Researcher: The target is a DUF11 domain-containing protein from Bacilli.

Target sequence: KPEAIITPEYKNGKIKAEKTVNNPAPKLGEEVEYRITFRNVVEHGKLAKVKIKDELPNSLEFVEGSERAEGDNPKPLHVKVKNGIVLAEYPEITDTKERSIIFKAKV

Starting nanobody, numbered sequentially: DVQLVESGGGLVQPGGSLRLSCAASESLFSFGGMAWYRQGPGEQRELVAVIYSNGKADYADSVKGRFTISRDNAKNMVYLLMSNLRPEDTAVYYCNRGEFGPWGQGTQVTVSS

Predicted complex (target, then binder):
Amino acid sequence: KPEAIITPEYKNGKIKAEKTVNNPAPKLGEEVEYRITFRNVVEHGKLAKVKIKDELPNSLEFVEGSERAEGDNPKPLHVKVKNGIVLAEYPEITDTKERSIIFKAKV
Amino acid sequence: DVQLVESGGGLVQPGGSLRLSCAASESLFSFGGMAWYRQGPGEQRELVAVIYSNGKADYADSVKGRFTISRDNAKNMVYLLMSNLRPEDTAVYYCNRGEFGPWGQGTQVTVSS
């Protein structure tokens, strides 16, 4: 199950999110880059403690050190990968700008 | 979740052309790669063409020089222009963005000699 789960703790906003990969048909041994992009789609809405969780299938090997975030402030409180699970958390989102969590995995 | 809808298929004579479309409403699709697959009667689904996130493309040997994949990020569309069609191109064609998007219903292409 490659879908990322994004859970805001509280608010009057709404998250739209999508997980993409740069190469949807990788060959054995290739690295691929995943991108989880999200944004609040409610003007003037607020979202608190936005948590992102993504589980890599066992067939993929996370590329250590590849995880990063892109987008305007606030930056995430953390981006962690442990045991094939990508975790990130944002404190409060009060705009409608896109933000992304990026990481690589090897097939 | 993003829904992918294939269209543009039909019945065509050998040597003819068709343009298939893959629509992805409400998609952040511009950040990722997309691929076209096809599945003929009694056959496994096979990769036909891929367009990577950087815009470059690659093709199965059987369609090189005849098929062109392209994308329009502003419209969240991916296209497959098929030229010089042959009976062996007969299949249901699907677009997909890897293992984690749903497969659509596909669009039937029939090349009848």
């Amino acid at each position: 199950k490659p879908e990322a789960i994004i859970t805001p703790e509280y608010k009057n906003g709404k998250i739209k999110a999508e997980k993409t990969v740069n190469n949807p048909a990788p060959k054995l041994g290739e690295e691929v880059e995943y991108r989880i992009t999200f944004r609040n789609v409610v003007e003037h809405g607020k979202l608190a403690k936005v948590k992102i969780k993504d589980e890599l299938p066992n067939s993929l090997e996370f590329v250590e050190g590849s995880e990063r975030a892109e987008g305007d402030n606030p930056k995430p409180l953390h981006v962690k990968v442990k045991n094939g699970i990508v975790l990130a958390e944002y404190p409060e989102i009060t705009d409608t700008k896109e933000r992304s969590i990026i990481f690589k995995a090897k097939v | 979740d993003v829904q992918l809808v294939e269209s543009g298929g039909g019945l065509v004579q050998p040597g003819g052309s068709l343009r298939l479309s893959c629509a992805a409403s409400e998609s952040l699709f511009s950040f990722g790669g997309m691929a076209w697959y096809r599945q003929g009667p009694g056959e496994q689904r096979e990769l036909v063409a891929v367009i990577y996130s950087n815009g470059k493309a690659d093709y199965a040997d059987s369609v090189k020089g005849r098929f062109t994949i392209s994308r329009d990020n502003a419209k969240n569309m991916v296209y497959l222009l098929m030229s010089n069609l042959r009976p062996e191109d007969t299949a249901v064609y699907y677009c997909n963005r890897g293992e984690f998007g749903p497969w659509g219903q596909g669009t039937q292409v029939t090349v009848s000699s």

Modeller: All structures and binding effects here come from predictions, not laboratory measurements.

Researcher: The first design combines L28H and G98F. In CDR1, L28 makes a backbone hydrogen bond to target E18 and rests against target T37, while G98 in CDR3 grazes target P24. Is complementarity predicted to improve?

Modeller: No, predicted binding worsens sharply, and the start remains the current lead. No reliable pose emerges. A ring replacing glycine may crowd the interface, but either substitution could be responsible.

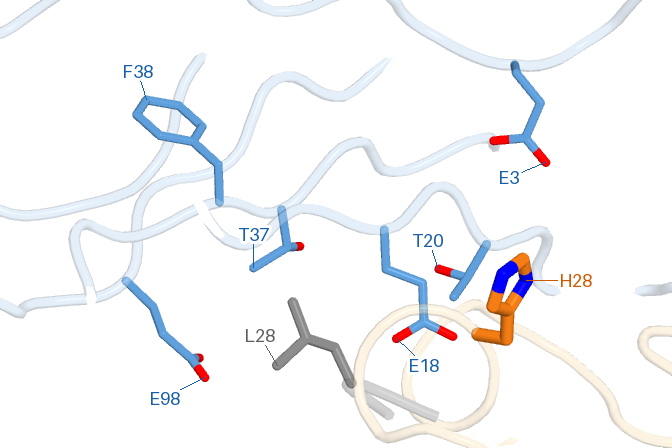
L28H overlaid on the earlier pose near target E18 and T37, with the old side chain gray, the new one orange and target residues blue. Dashes in these pictures mark polar contacts in a single prediction; the discussion ignores those that don't recur across predictions.

Researcher: Next come G32F, M34L and F100W. G32 brushes target T20 and V21, M34 brushes target P24, and F100 nestles among target P2, K19, T20, V21 and Y34. Do they strengthen binding?

Modeller: No, predicted binding stays about the same, so none is kept. F32 settles against target T20 and L34 still skims P24, while W100 only grazes V21 and Y34. Gains and losses may cancel.

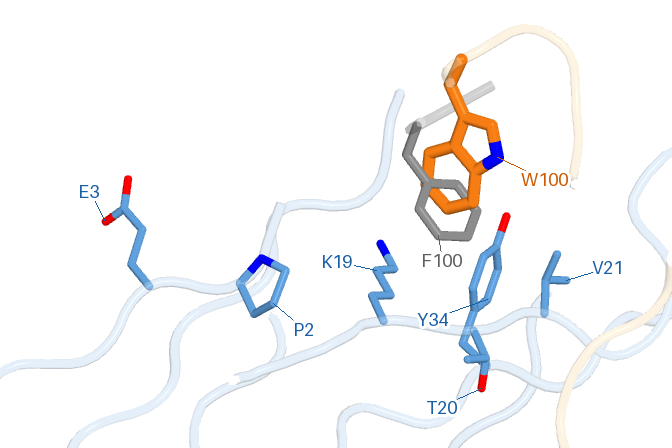
F100W with target K19, T20, V21 and Y34.

Researcher: R97 in CDR3 forms a salt bridge with target E18. Judge R97K: does binding drop?

Modeller: Yes, it drops steeply in the prediction, leaving no trustworthy pose. Lysine keeps the charge, so arginine's reach or hydrogen-bonding geometry may matter in this setting.

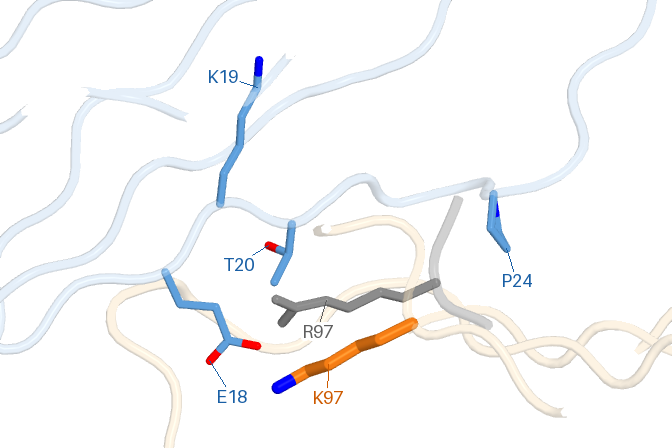
R97K overlaid on the earlier pose near target E18 and K19.

Researcher: G32 lightly touches target T20 and V21. Is G32D going to bind worse?

Modeller: Yes, far worse by prediction, with placement uncertain. Phenylalanine fitted here alongside other changes, so the cost of burying a charge seems likelier than size alone.

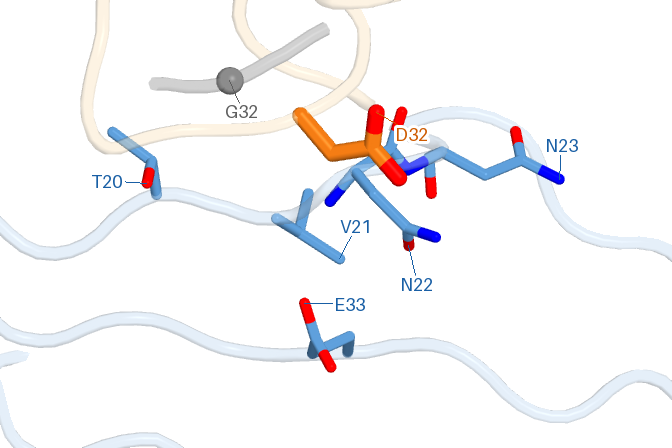
G32D overlaid on the earlier pose near target T20 and V21.

Researcher: S53 in CDR2 lies against target N22, their backbones hydrogen bonded. Is the binder worse after S53L than the current lead?

Modeller: Yes, it is expected to bind much worse and finds no dependable pose. A bulky hydrophobic group may suit this close, polar contact poorly.

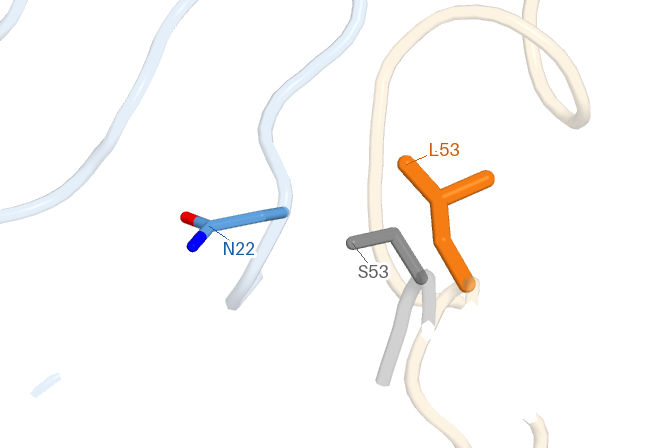
S53L overlaid on the earlier pose beside target N22.

Researcher: Now L28R with I51L. L28 contacts target E18 and T37, while I51 in CDR2 has no consistent target contact. Does complementarity improve?

Modeller: Yes, predicted binding improves, and this becomes the current lead. R28 lies along target E18 and forms a salt bridge with it, while L51 just reaches target P24. Charge pairing is a plausible reason, though the substitutions are not separated.

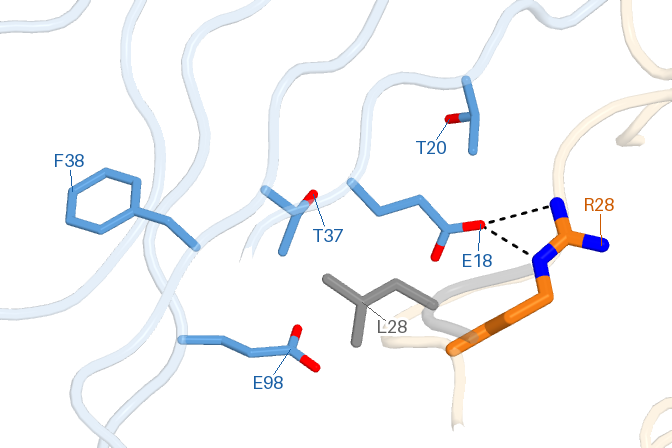
L28R with target E18, T37 and E98.

Researcher: Consider R28I, F29S and G98Y. R28 pairs with target E18. F29 bonds to that residue through its backbone and lies against target K16, A17, T37, F38, R39 and E98. G98 skims target V21 and P24. Does binding strengthen?

Modeller: No, modelled binding gets much weaker, without a credible pose. Losing the charge, losing the aromatic surface or crowding position 98 could each contribute.

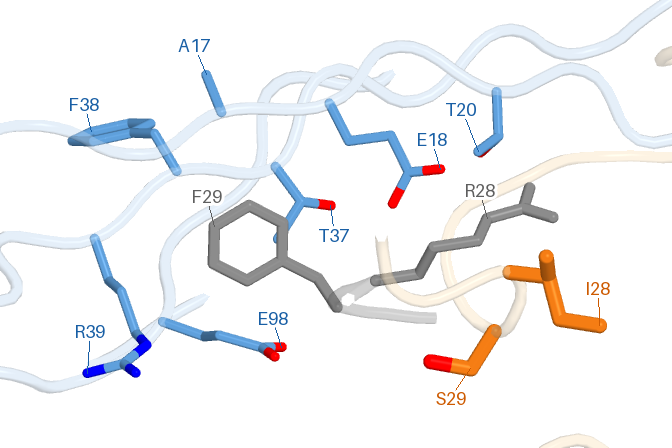
F29S and R28I overlaid on the earlier pose near target E18, T37 and R39.

Researcher: S30 in CDR1 has glancing contact with target E18, T20, R35 and T37. Judge S30T: does binding drop?

Modeller: No, it holds steady in the prediction, and the current lead stays. T30 makes no lasting target contact, suggesting that serine's light touches contribute little.

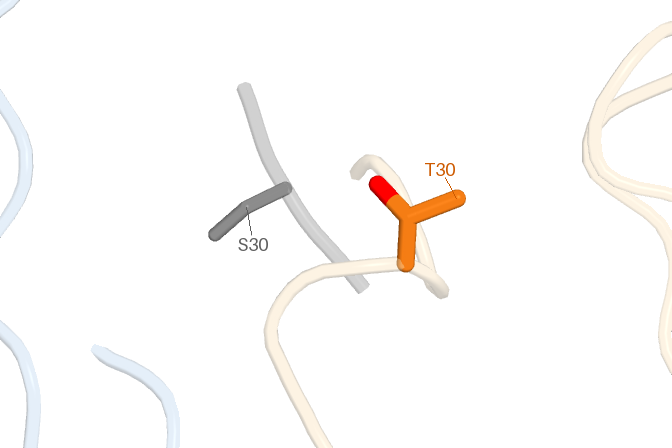
S30T, with the old binder overlaid on the new pose and no target residue close enough to draw.

Researcher: Back to S53 and its backbone bond with target N22. Is S53I going to bind worse?

Modeller: Yes, far worse in the model. I53 keeps both the bond and the contact with target N22, so contacts don't explain the loss. As with leucine, a bulky nonpolar side chain may be unwelcome.

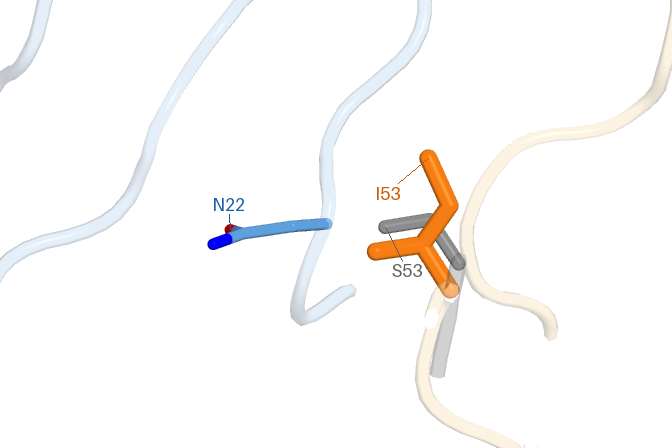
S53I beside target N22.

Researcher: G33 in CDR1 pairs backbone to backbone with target V21, as S53 does with target N22. Is the binder worse after G33S and S53G than the current lead?

Modeller: Yes, predicted binding is much worse and the pose is unresolved. Serine could crowd one backbone pairing, or glycine could loosen the other.

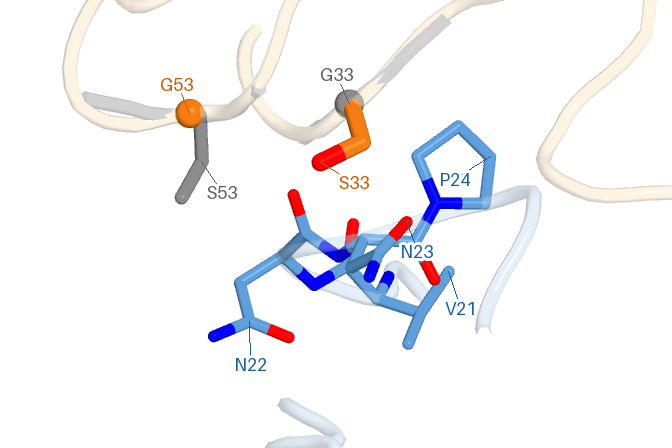
G33S and S53G overlaid on the earlier pose near target V21 and N22.

Researcher: Take E26D, S53G and G98L. E26 in CDR1 grazes target K16, S53 bonds to target N22, and G98 skims target V21 and P24. Does complementarity improve?

Modeller: No, computed binding worsens greatly, with no convincing pose. Changes at binder positions 53 and 98 recur in weaker designs, making them suspects, but neither is isolated here.

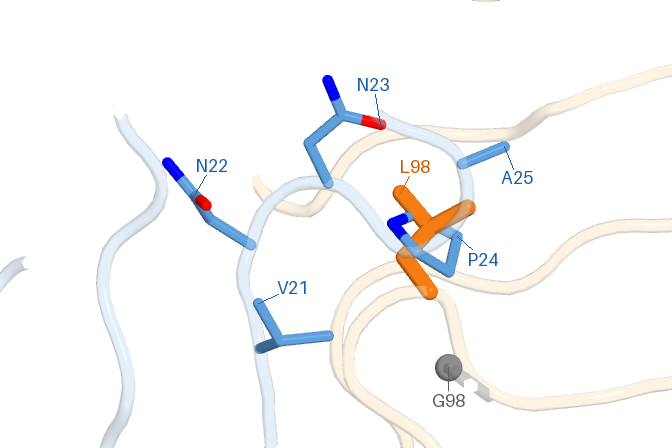
G98L overlaid on the earlier pose near target V21 and P24.

Researcher: R28 has its salt bridge with target E18. Does R28K strengthen binding?

Modeller: No, predicted binding stays about the same, and arginine is retained. K28 only brushes target K16, E18 and E98. That particular bridge seems dispensable, although positive charge near the glutamates may still help.

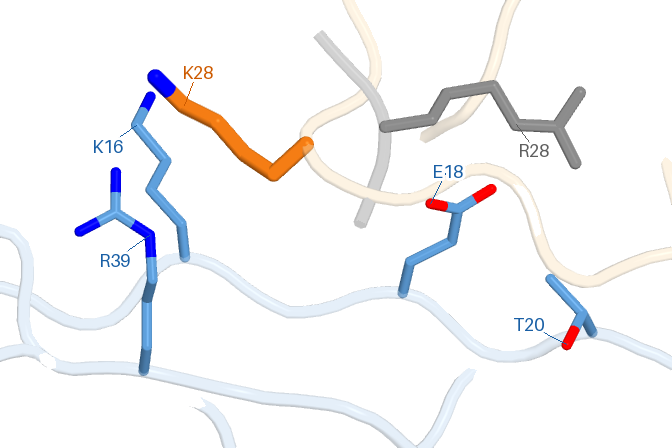
R28K with target K16, E18 and R39.

Researcher: E26 lightly touches target K16, and G32 does likewise with target T20 and V21. Judge E26M with G32A: does binding drop?

Modeller: No, it climbs in the prediction, and both enter the current lead. M26 rests against target E18, and A32 against T20. Binder S27 gains a backbone bond to target E18 and binder R28 meets target E98, while R97 loses its bridge to E18. A snugger CDR1 may outweigh that loss, with one less negative charge near the glutamates.

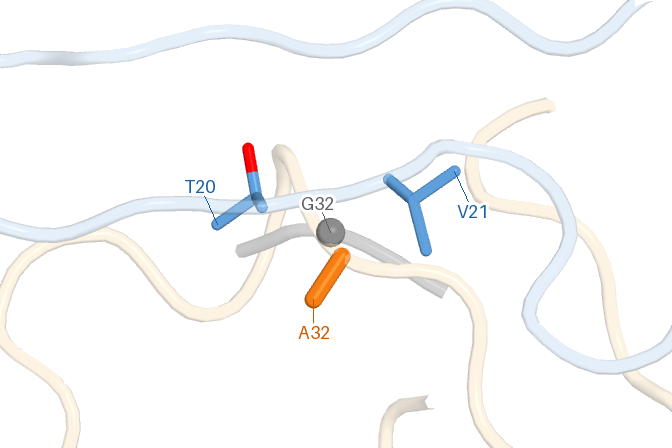
G32A with target T20 and V21.

Researcher: Y52 in CDR2 lies against target N23 and hydrogen bonds to it. Is Y52Q going to bind worse?

Modeller: No, it is predicted to bind better, and it becomes the current lead. Q52 still contacts target N23 but lacks the hydrogen bond, so contacts don't explain the gain. A slimmer, flexible polar side chain may fit this asparagine-bearing loop more easily.

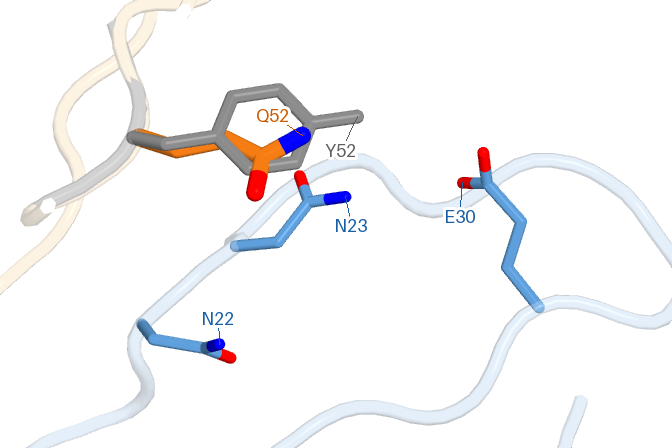
Y52Q with target N22 and N23.

Researcher: Next are M26E, A32G and E99A. M26 sits against target E18 and A32 against target T20, while E99 in CDR3 grazes target K1 and P57. Is this binder worse than the current lead?

Modeller: Yes, it is expected to bind much worse. E26 forms a salt bridge with target K16 and binder F29 gains contacts, but binder S27 and R28 lose their hydrogen bonds to target E18. G32 only skims target T20 and V21, and A99 just brushes K1. This supports keeping the earlier pair of substitutions, though E99A may share the blame.

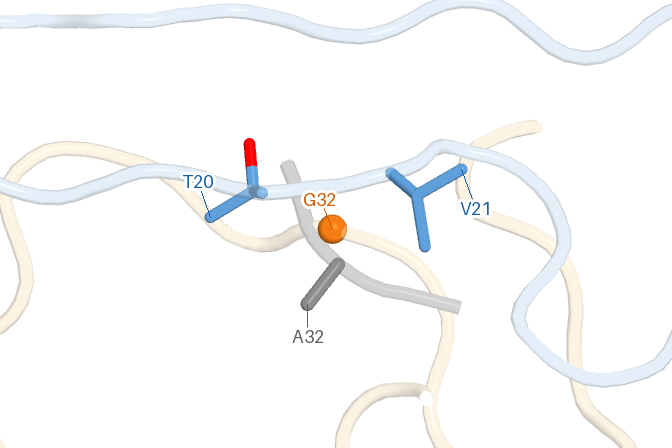
A32G with target T20 and V21.

Researcher: Now M26Y, S27H and R97G. M26 contacts target E18, and S27 hydrogen bonds to it. R97 at this point forms a salt bridge with target E3 and bonds to the backbone of target K19. Does complementarity improve?

Modeller: Yes, predicted binding improves, and all three join the current lead. Y26 spans target E18 and T20. H27 keeps the backbone bond to target E18 and adds a hydrogen bond to target E98. G97 merely grazes target V21 and P24. Although R97K fared badly, arginine is dispensable here, perhaps because the reshaped CDR1 compensates. No single substitution can take the credit.

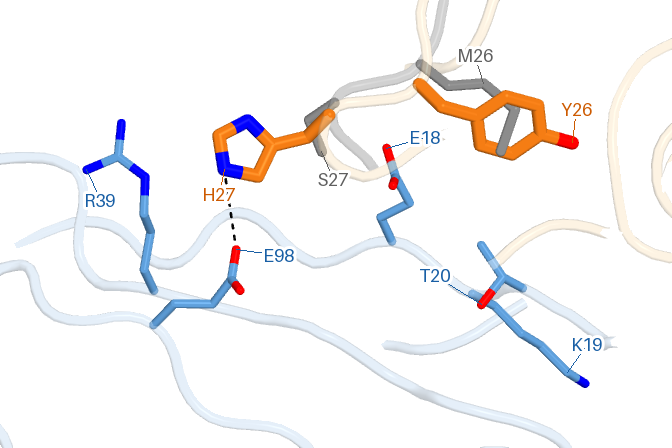
M26Y and S27H with target E18, T20 and E98.

Researcher: M34 lightly touches target P24, and G98 skims target V21 and P24. Do M34I and G98L strengthen binding?

Modeller: No, modelled binding gets far weaker, with no reliable placement. Every design enlarging G98 has fared badly, which suggests little room there, though it never changes alone.

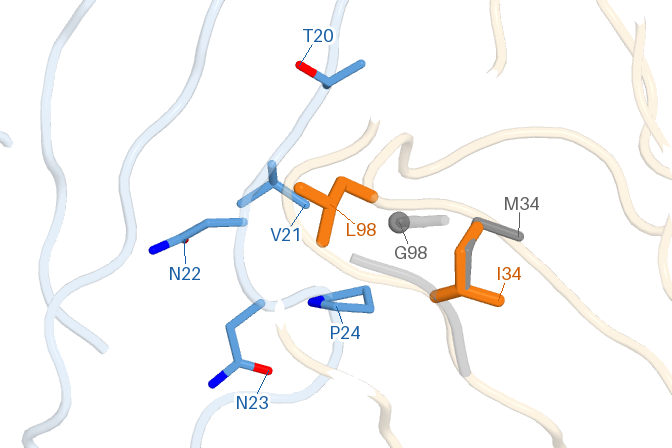
G98L and M34I overlaid on the earlier pose near target V21 and P24.

Researcher: F31 in CDR1 lies against target T20 and R35, S53 bonds to target N22, and G97 brushes target V21 and P24. Judge F31L, S53D and G97S together: does binding drop?

Modeller: Yes, the predicted drop is large. L31 keeps target R35 but loses T20, and D53 keeps its backbone bond. S97 meets target T20 and bonds to the backbone of V21. However, binder R28 loses its backbone bond to target E18 and sits near the like-charged target R35. A shifted CDR1 may cost more than the new contacts return.

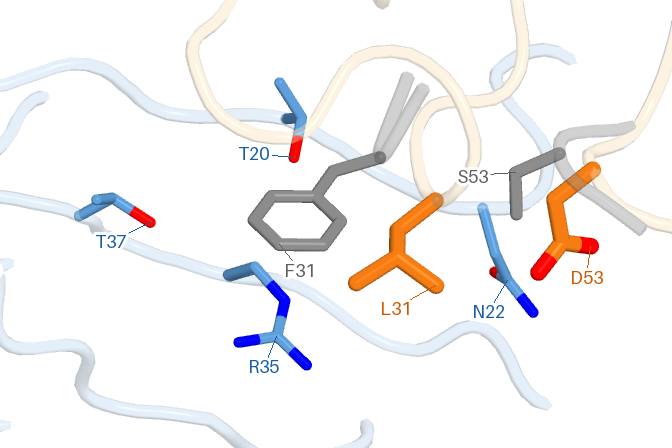
F31L and S53D with target T20, N22 and R35.

Researcher: Which design is best overall?

Modeller: The one carrying E26Y, S27H, L28R, G32A, I51L, Y52Q and R97G. It is predicted to bind far better than the start, with a confidently modelled interface.

Its sequence is: DVQLVESGGGLVQPGGSLRLSCAASYHRFSFAGMAWYRQGPGEQRELVAVLQSNGKADYADSVKGRFTISRDNAKNMVYLLMSNLRPEDTAVYYCNGGEFGPWGQGTQVTVSS

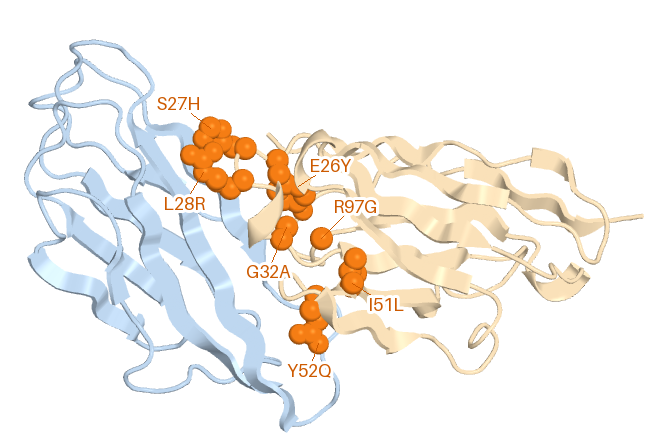
The final complex, with the target pale blue, the binder pale orange and side chains that differ from the start as orange spheres.

Researcher: What does this target want from a binder?

Modeller: The predictions favor close contact along target E18 to A25, secured by backbone hydrogen bonds from binder H27 and R28 to E18, G33 to V21, and S53 to N22.

In CDR1, they favor an aromatic at 26 over target E18 and T20, and a hydrogen-bonding side chain at 27 and positive charge at 28, both facing target E98. Phenylalanine at 31 and alanine at 32 cover target T20. Several of these arrived together, so their individual worth is uncertain.

In CDR2, glutamine is preferred to tyrosine beside target N23, and serine is the best residue tried at 53. Binder L47 and V50 give hydrophobic cover to target A25, and binder D58 pairs with target K27. In CDR3, F100 supplies an aromatic surface against target K19, T20, V21 and Y34.

The predictions argue against aspartate at binder position 32 and bulky hydrophobic residues at 53, and more tentatively against enlarging G33 or G98. An added salt bridge or hydrogen bond seems a poor trade when CDR1 loses its backbone hold on target E18.